Mutational analysis of a nanobody designed against a SiaC family protein

The target is a SiaC family regulatory phosphoprotein domain-containing protein from unclassified Bacteroidota.

Target sequence: MKPLIIEPTFDTPEIVLDKQKGHFSFSGRSMPENPKEFFNPIIEWIDSYMKNPLNETHVIFKLEYFNTVSSRRIMEILEQFSELLNSGNKIKIDWYYEENDLDMKKAGEEFSIIVGIPIETLIVN

Starting nanobody (VHH), numbered sequentially along the chain: QVQLVESGGGLVQPGRSLRLSCAASGYNLGNAYRAWYRQAPGKQRELVASISFSGKLNYADSVKGRFTISRDNGKNTVYLQMNSLKPEDTAVYYCNVNRNEYWGQGTQVTVSS

Structure prediction before any mutation:
């Protein structure tokens, strides 16, 4: 399965989705001008991954900022990953926040409840 | 912080119906994910029905067409309507949020003649 790697811009996060290396990460700022164009390839990649996922999937979010449209897309992505729990696969979601950004910590906690997926909130080093 | 209380279980004859309720407190769940699981004696806990944030419904094959999950966001409550009950549906039914630590205490459903 070919990895999906998207380089960051000022307005869009870095995306690394690599099954062979077992690396799944989302980092940076998310306020894309065209949200469908940015997120659709990511959502499609994850749909394909779900057909034959790893026994354990470790996903890392290190977001500095995201707008309301991105919030809905992030919840959609988390919901896709939560399907692993329906099939008995293991998932670990790490949600990083800066020590002084308690709103980001709260967002991770709220996403966990809303989506129905365990999320661990961690301070950025 | 989310506290869940199930109700509506009981002893019923095959072919009858029951409606389970799960009231949440300590947090307003809105459209958040909720699920019903069940565990029969000597068996593993299994998913019965779920309703996702986006409104996607999932049912175990053994209950499809007979059970319906629904939610009332104004009452912070999720329901399981169980029709055409069979002895195989006998189990403790649990309400769940976030698939992890937010479980109700369970309500017994017994279907027997």
């Amino acid at each position: 399965m070919k990895p999906l790697i998207i380089e960051p811009t000022f307005d869009t996060p870095e995306i690394v989705l690599d099954k062979q290396k077992g690396h799944f990460s989302f980092s940076g700022r998310s306020m894309p001008e065209n949200p469908k164009e940015f997120f659709n390839p990511i959502i499609e990649w994850i749909d394909s991954y779900m057909k034959n996922p790893l026994n354990e999937t470790h996903v890392i979010f290190k977001l500095e900022y995201f707008n309301t449209v991105s919030s809905r897309r992030i919840m959609e992505i988390l919901e896709q990953f939560s399907e692993l729990l329906n099939s008995g696969n293991k998932i670990k979601i790490d949600w990083y926040y800066e020590e002084n950004d308690l709103d980001m910590k709260k967002a991770g906690e709220e996403f966990s409840i809303i989506v129905g997926i365990p999320i661990e909130t961690l301070i950025v080093n | 912080q989310v506290q869940l209380v199930e109700s509506g279980g009981g002893l019923v004859q095959p072919g009858r119906s029951l409606r389970l309720s799960c009231a949440a407190s300590g947090y307003n769940l809105g459209n958040a994910y909720r699920a019903w699981y069940r565990q029969a004696p000597g068996k593993q806990r299994e998913l019965v029905a779920s309703i996702s944030f986006s409104g996607k419904l999932n049912y175990a094959d053994s209950v499809k067409g007979r059970f319906t999950i629904s939610r009332d966001n104004g009452k912070n409550t999720v329901y399981l309507q169980m029709n055409s009950l069979k002895p195989e549906d006998t189990a403790v039914y649990y309400c769940n949020v976030n698939r992890n630590e937010y479980w109700g205490q369970g309500t017994q459903v017994t279907v027997s003649s």

All structures, and all gains, losses and neutral effects on binding, are computational estimates rather than measurements.

1. The p.Tyr33Lys + p.Ser52His variant is predicted to be a far weaker binder than the starting nanobody. Originally, Tyr33 in CDR1 lies against target Val115 and Gly116 and forms a backbone-to-backbone hydrogen bond with target Ile114, while Ser52 in CDR2 hydrogen-bonds to target Glu79. The variant cannot be placed reliably on the target, so its contacts are unknown, and neither mutation can be blamed alone.

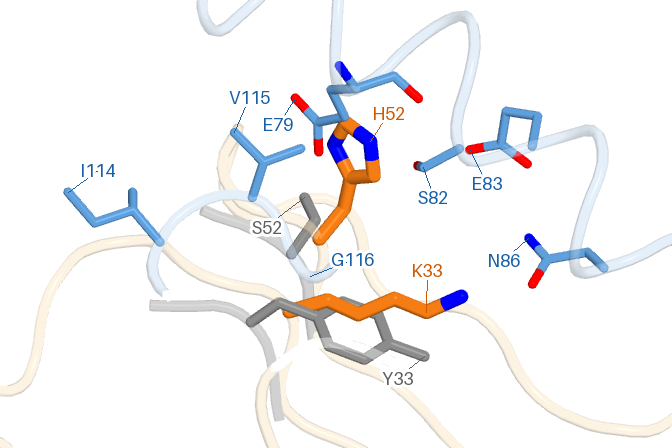
p.Tyr33Lys + p.Ser52His overlaid on the earlier pose, with old side chains gray, new ones orange and target residues, including Glu79 and Ile114, blue. These views use one predicted model apiece and draw its polar contacts as dashes; the discussion ignores those that don't recur across predictions.

2. The model estimates that p.Phe53Tyr + p.Ser54Asn greatly diminishes binding. In the starting CDR2, Phe53 rests on target Ile114 and Ser54 hydrogen-bonds to target Glu79. No dependable complex emerges for the variant. An added hydroxyl may be costly at a nonpolar contact, or the larger amide may fit poorly beside the glutamate.

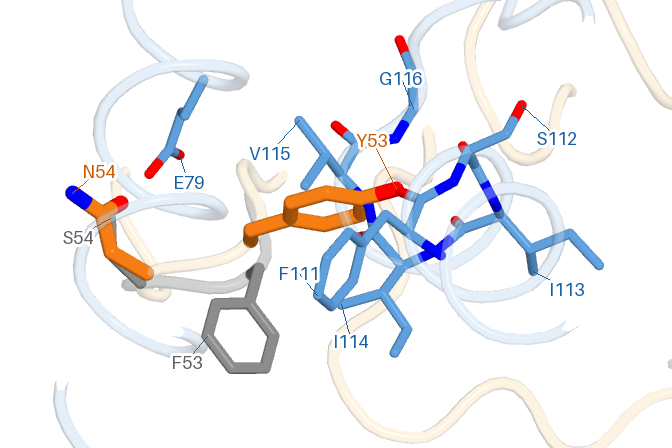
p.Phe53Tyr + p.Ser54Asn overlaid on the earlier pose, near target Glu79 and Ile114.

3. After p.Tyr27Trp, the nanobody likely binds about as before. Tyr27 in CDR1 contacts target Ile113. The larger indole keeps this contact and reaches target Glu110, and nanobody Asn98 gains a hydrogen bond to target Ser112. These additions bring no evident benefit, and the starting design is kept.

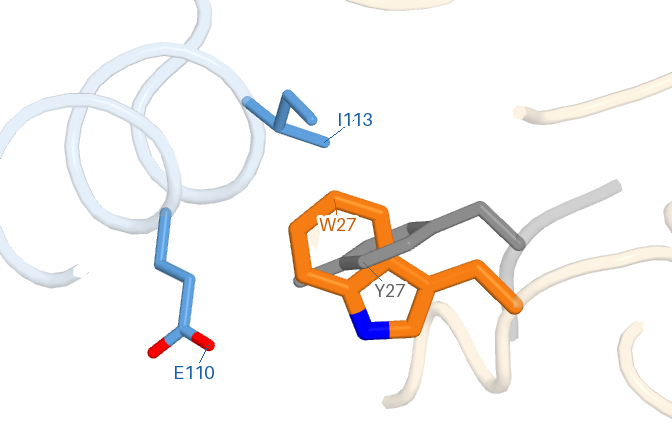
p.Tyr27Trp with target Glu110 and Ile113.

4. Following p.Ala32Gly + p.Asn98Gly, predicted binding is enhanced, and this variant becomes the best design so far. Ala32 in CDR1 sits against target Ile113 and Ile114, whereas Gly32 only grazes Ile114. Position 98 in CDR3 makes marginal contact before and after. Elsewhere, nanobody Phe53 gains a backbone hydrogen bond to target Glu79, and Asn100 leaves target Pro118. The glycines may let the loops settle more favorably, although their separate effects are unresolved.

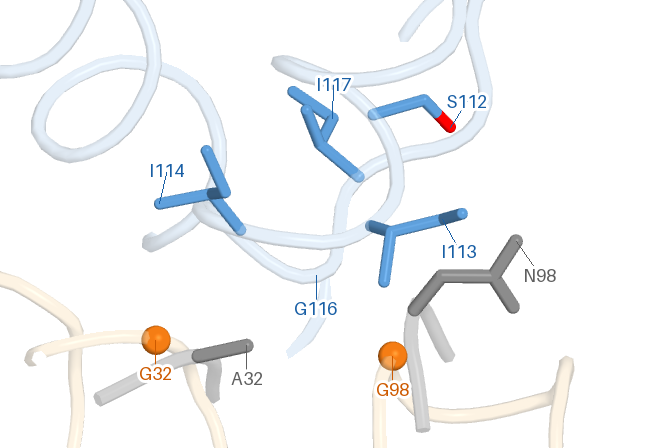
p.Ala32Gly + p.Asn98Gly with target Ser112, Ile113, Ile114 and Gly116.

5. For p.Ser54Arg + p.Val97Ile, computed affinity declines from the best design so far. Ser54 hydrogen-bonds to target Glu79 through its backbone and hydroxyl. Arg54 keeps the backbone bond, forms a salt bridge with that glutamate and leans on target Glu76, but nanobody Phe53 loses its backbone bond. Position 97 in CDR3 only brushes target Ile113 with either side chain. The salt bridge may not repay the disturbance to CDR2.

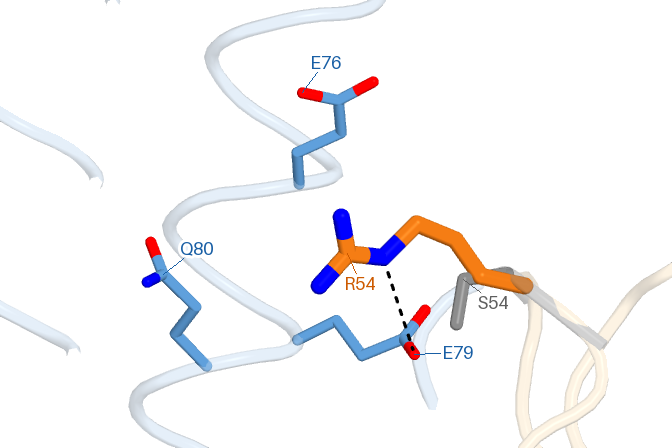
p.Ser54Arg with target Glu76, Glu79 and Gln80.

6. The p.Lys56Leu variant is predicted to be a much weaker binder than the best design so far. Lys56 in CDR2 forms a salt bridge with target Glu83, which uncharged leucine cannot supply, and the variant has no trustworthy binding orientation. Because this is the only mutation, the result suggests that the charge pair is an important anchor.

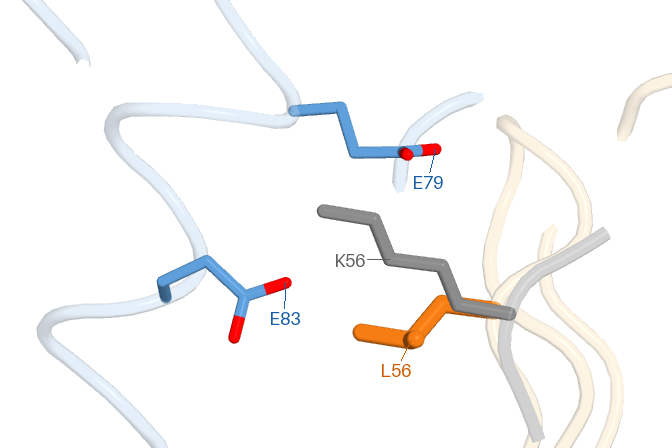
p.Lys56Leu overlaid on the earlier pose, with target Glu79 and Glu83.

7. The model estimates that p.Gly32Arg + p.Tyr102Phe sharply diminishes binding. Where Gly32 only skims target Ile114, Arg32 presses against it and forms a salt bridge with target Glu110, and the nanobody shifts on the target. Phe102 in CDR3 preserves the tyrosine's contact with target Ile113. The bulky arginine is the likelier cause, perhaps making its contacts at the expense of the overall fit.

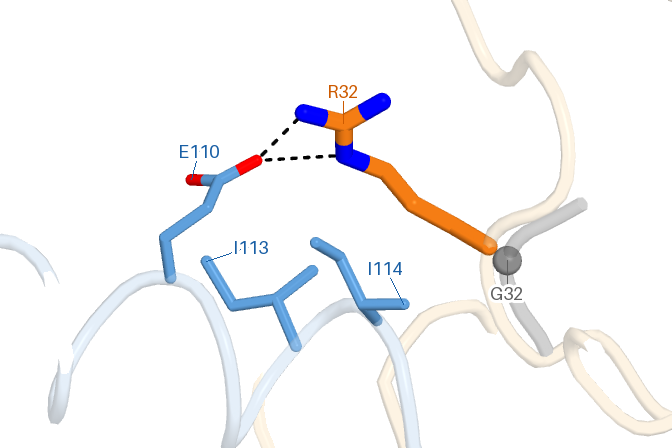
p.Gly32Arg with target Glu110, Ile113 and Ile114.

8. After p.Asn100Thr, the nanobody is expected to bind more tightly, and the mutation is carried forward. Asn100 in CDR3 has no persistent target contact at this stage, and Thr100 only just reaches target Pro118. The contacts do not explain the gain, though the branched threonine might influence the shape of the loop.

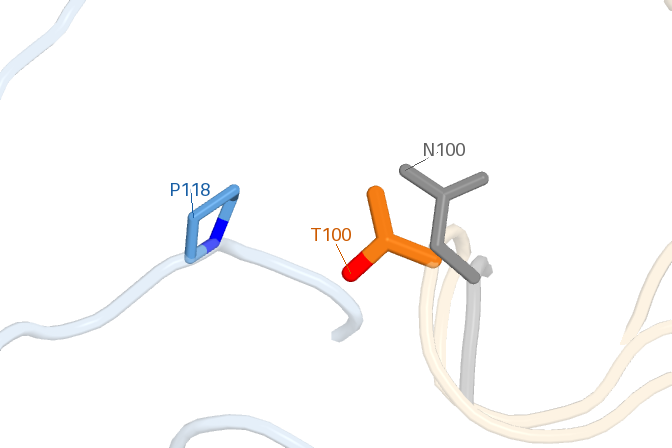
p.Asn100Thr with target Pro118.

9. Following p.Arg99Ser + p.Tyr102Leu, modelled binding is greatly reduced. Arg99 in CDR3 lies along target Leu85 and Gly116 and hydrogen-bonds to target Asn86 and the Gly116 backbone, while Tyr102 meets target Ile113. Neither replacement holds a lasting contact, and nanobody Tyr27 also loses Ile113. Serine presumably lacks the reach of arginine, although removing the aromatic ring at position 102 may contribute too.

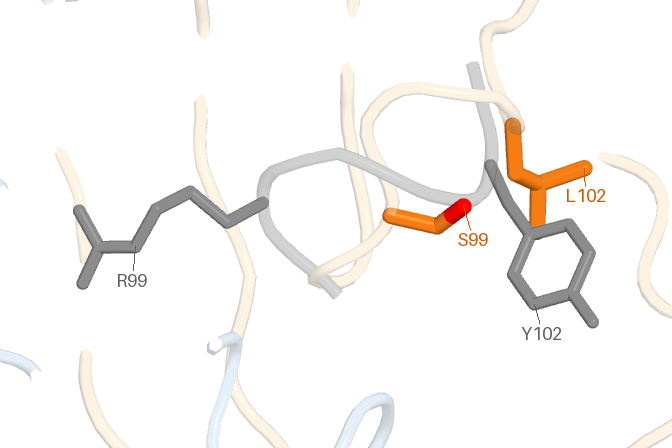
p.Arg99Ser + p.Tyr102Leu, with the earlier nanobody overlaid on the new pose and no target residue drawn.

10. For p.Ser52Met + p.Tyr102Phe, computed affinity improves on the best design so far, and both mutations are kept. Met52 exchanges the serine's hydrogen bond to target Glu79 for packing against target Glu79 and Glu83, plausibly along their nonpolar methylene groups. Phe102 retains the contact with target Ile113. The visible change is thus at position 52, but neither mutation is tested alone.

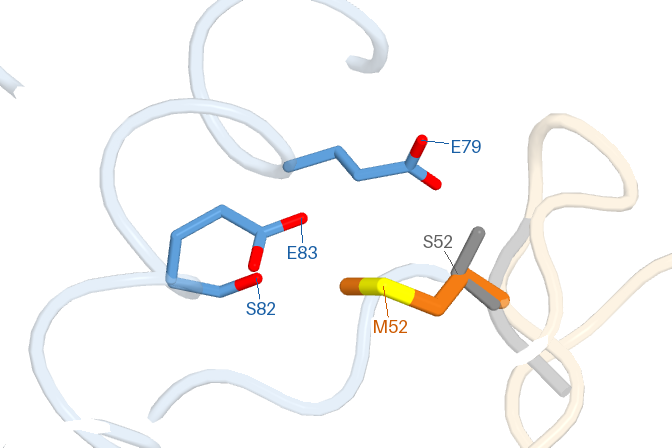
p.Ser52Met with target Glu79, Ser82 and Glu83.

11. The p.Ser54Gly variant is predicted to be a far weaker binder than the best design so far. Gly54 keeps the backbone hydrogen bond to target Glu79 but lacks the side-chain bond. This isolated change points to the serine hydroxyl as an important partner for the carboxylate. Added flexibility in CDR2 may also carry a cost.

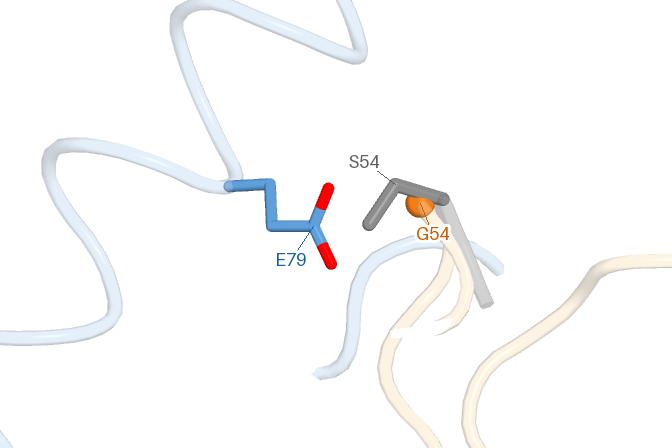
p.Ser54Gly with target Glu79.

12. The model estimates that p.Asn31Pro + p.Glu101Tyr boosts binding, and the pair is carried forward. Glu101 in CDR3 contacts target Ile113; Tyr101 keeps that contact and adds packing and a hydrogen bond with target Ser112. In CDR1, Pro31 lightly touches target Ile114, whereas Asn31 has no stable contact. Nanobody Leu29 now settles on target Glu110, Ile113 and Ile114, while Tyr33 loses target Val115 and Phe102 loses target Ile113. Proline may shape CDR1 to present the leucine, and tyrosine may suit the nonpolar surface better than glutamate does.

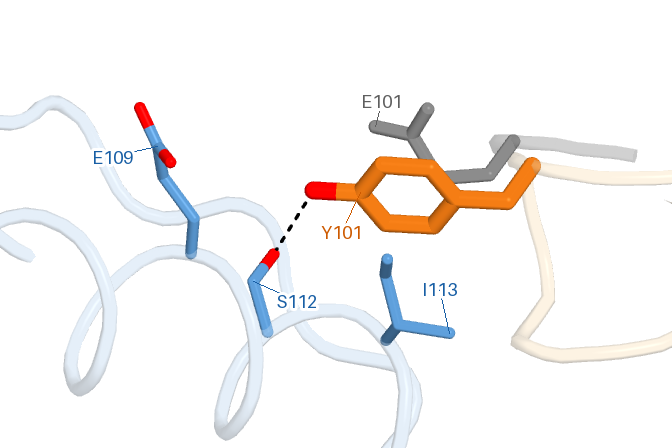
p.Glu101Tyr with target Glu109, Ser112 and Ile113.

13. After p.Pro31His + p.Ser54Tyr, the nanobody is expected to bind much more loosely. The mutations remove the proline bordering target Ile114 and the serine hydroxyl bonded to target Glu79, and the resulting complex is too uncertain to assign contacts. Given variant 11, losing Ser54 could be sufficient, but an effect of His31 is not excluded.

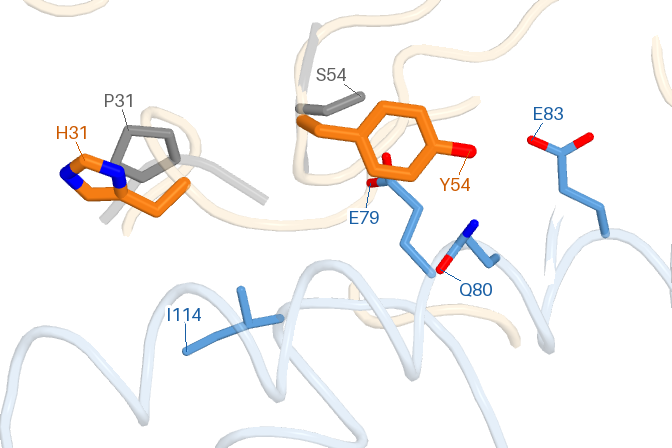
p.Pro31His + p.Ser54Tyr overlaid on the earlier pose, near target Glu79, Glu83 and Ile114.

14. Following p.Pro31Leu + p.Lys56Leu, predicted binding is severely reduced. Pro31 makes only a glancing contact with target Ile114, whereas Lys56 supplies the salt bridge to target Glu83. The variant cannot be positioned with confidence. Since p.Lys56Leu alone behaves similarly in variant 6, the result says little about leucine at position 31.

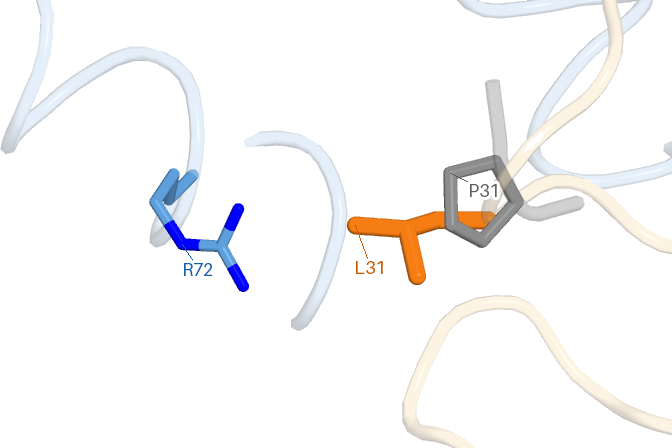
p.Pro31Leu with target Arg72.

15. For p.Tyr33Ser + p.Ser54Tyr, computed affinity falls far below that of the best design so far. Before mutation, Tyr33 rests on target Gly116 and bonds to the backbone of target Ile114, and Ser54 engages target Glu79. No reliable arrangement is found afterwards. Ser33 could in principle keep a backbone bond, so the missing ring at position 33, the replacement of Ser54, or both are plausible causes.

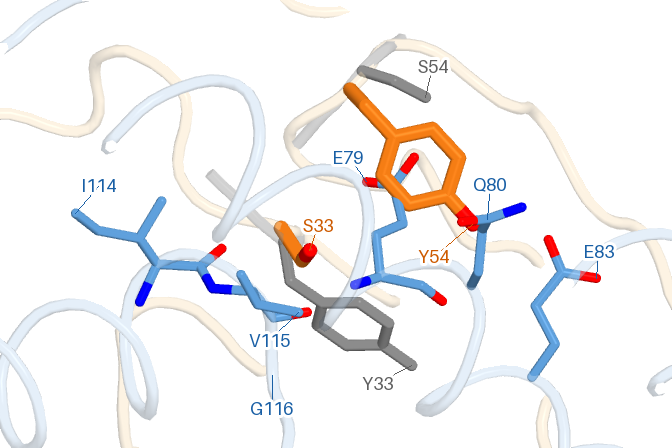
p.Tyr33Ser + p.Ser54Tyr overlaid on the earlier pose, near target Glu79, Ile114 and Gly116.

16. The p.Ser54His + p.Arg99Asn variant is predicted to be a much weaker binder than the best design so far. It replaces both the hydroxyl bonded to target Glu79 and the arginine that reaches target Leu85, Asn86 and Gly116, and its own contacts remain undetermined. Histidine and asparagine can form hydrogen bonds, but probably not with the geometry of the residues they replace.

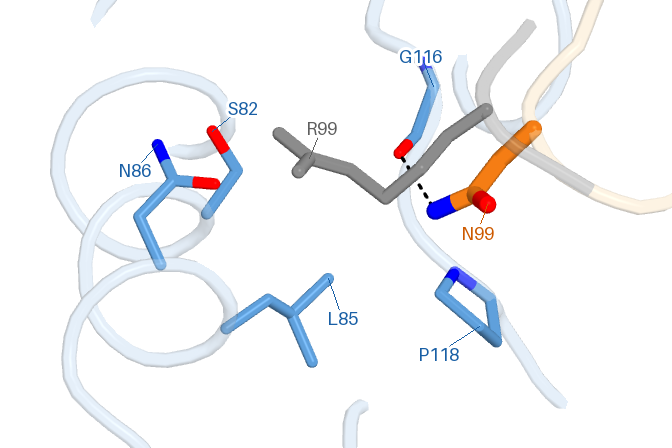
p.Arg99Asn with target Leu85, Asn86 and Gly116.

17. The model estimates that p.Gly98Gln strongly diminishes binding. Gly98 scarcely meets target Ile113 and Gly116, whereas Gln98 hydrogen-bonds to target Ser112 and packs against it and Ile113. Nanobody Tyr33 and Phe102 regain target Val115 and Ile113, respectively, but nanobody Leu29 loses target Glu110, Ile113 and Ile114. The added side chain appears to favor a different fit, whose contacts do not compensate for those lost.

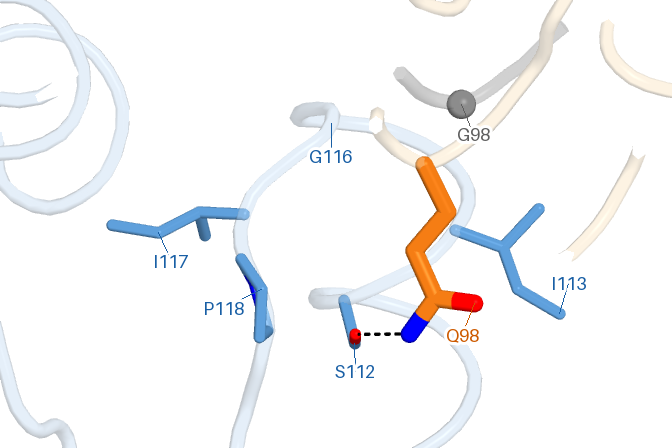
p.Gly98Gln with target Ser112, Ile113 and Gly116.

18. After p.Gly32Tyr + p.Tyr101Gln, the nanobody is expected to bind more loosely. Tyr32 packs against target Ile113 and Ile114, where glycine makes little contact. Gln101 stays on target Ile113 but gives up the tyrosine's interactions with target Ser112. As in variant 17, nanobody Tyr33 and Phe102 recover their earlier packing while Leu29 disengages. Bulk at position 32, the loss of Tyr101, or both may be responsible.

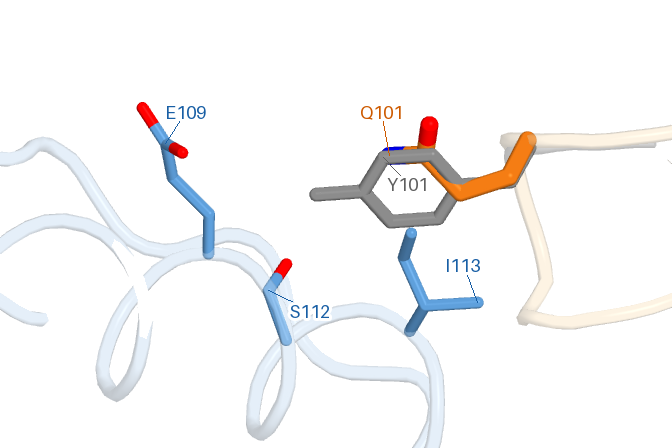
p.Tyr101Gln with target Glu109, Ser112 and Ile113.

The best design overall is variant 12, which carries p.Asn31Pro + p.Ala32Gly + p.Ser52Met + p.Asn98Gly + p.Asn100Thr + p.Glu101Tyr + p.Tyr102Phe. It is predicted to bind far better than the starting nanobody, and its interface is modelled with confidence.

Final sequence: QVQLVESGGGLVQPGRSLRLSCAASGYNLGPGYRAWYRQAPGKQRELVASIMFSGKLNYADSVKGRFTISRDNGKNTVYLQMNSLKPEDTAVYYCNVGRTYFWGQGTQVTVSS

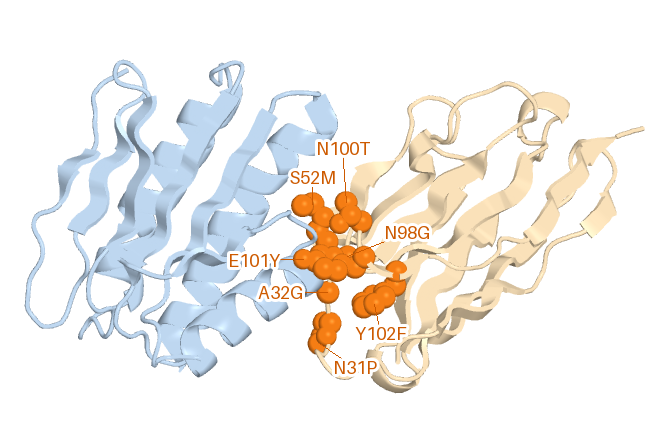
The final complex, with the target pale blue, the nanobody pale orange and the side chains that differ from the start as orange spheres.

At the target's acidic helical face, the predictions favor a CDR2 with a small hydroxyl side chain at position 54 for target Glu79 and a positive charge at position 56 for target Glu83. Single mutations support both preferences. Alongside them, nanobody Met52 packs against target Glu79, and Phe53 bonds to that glutamate through its backbone while contacting target Met75 and Ile114.

Around target Ile113 and Ile114, the predictions favor nonpolar and aromatic side chains. Nanobody Leu29 covers these isoleucines, Tyr101 spans target Ser112 and Ile113, and Tyr33 pairs with the target backbone at Ile114. A long hydrogen-bond donor, Arg99, reaches target Asn86 and Gly116. Support here comes from modelled contacts and paired mutations, so individual contributions are less certain. Glycine is preferred at nanobody position 98 and apparently at 32, as is threonine at 100, although these residues hardly touch the target.

The predictions argue against replacing nanobody Ser54 or Lys56, and probably Tyr33 or Arg99, and against adding bulk at positions 32, 54 and 98. A new salt bridge or hydrogen bond at those three positions does not appear to pay when it unsettles the surrounding fit.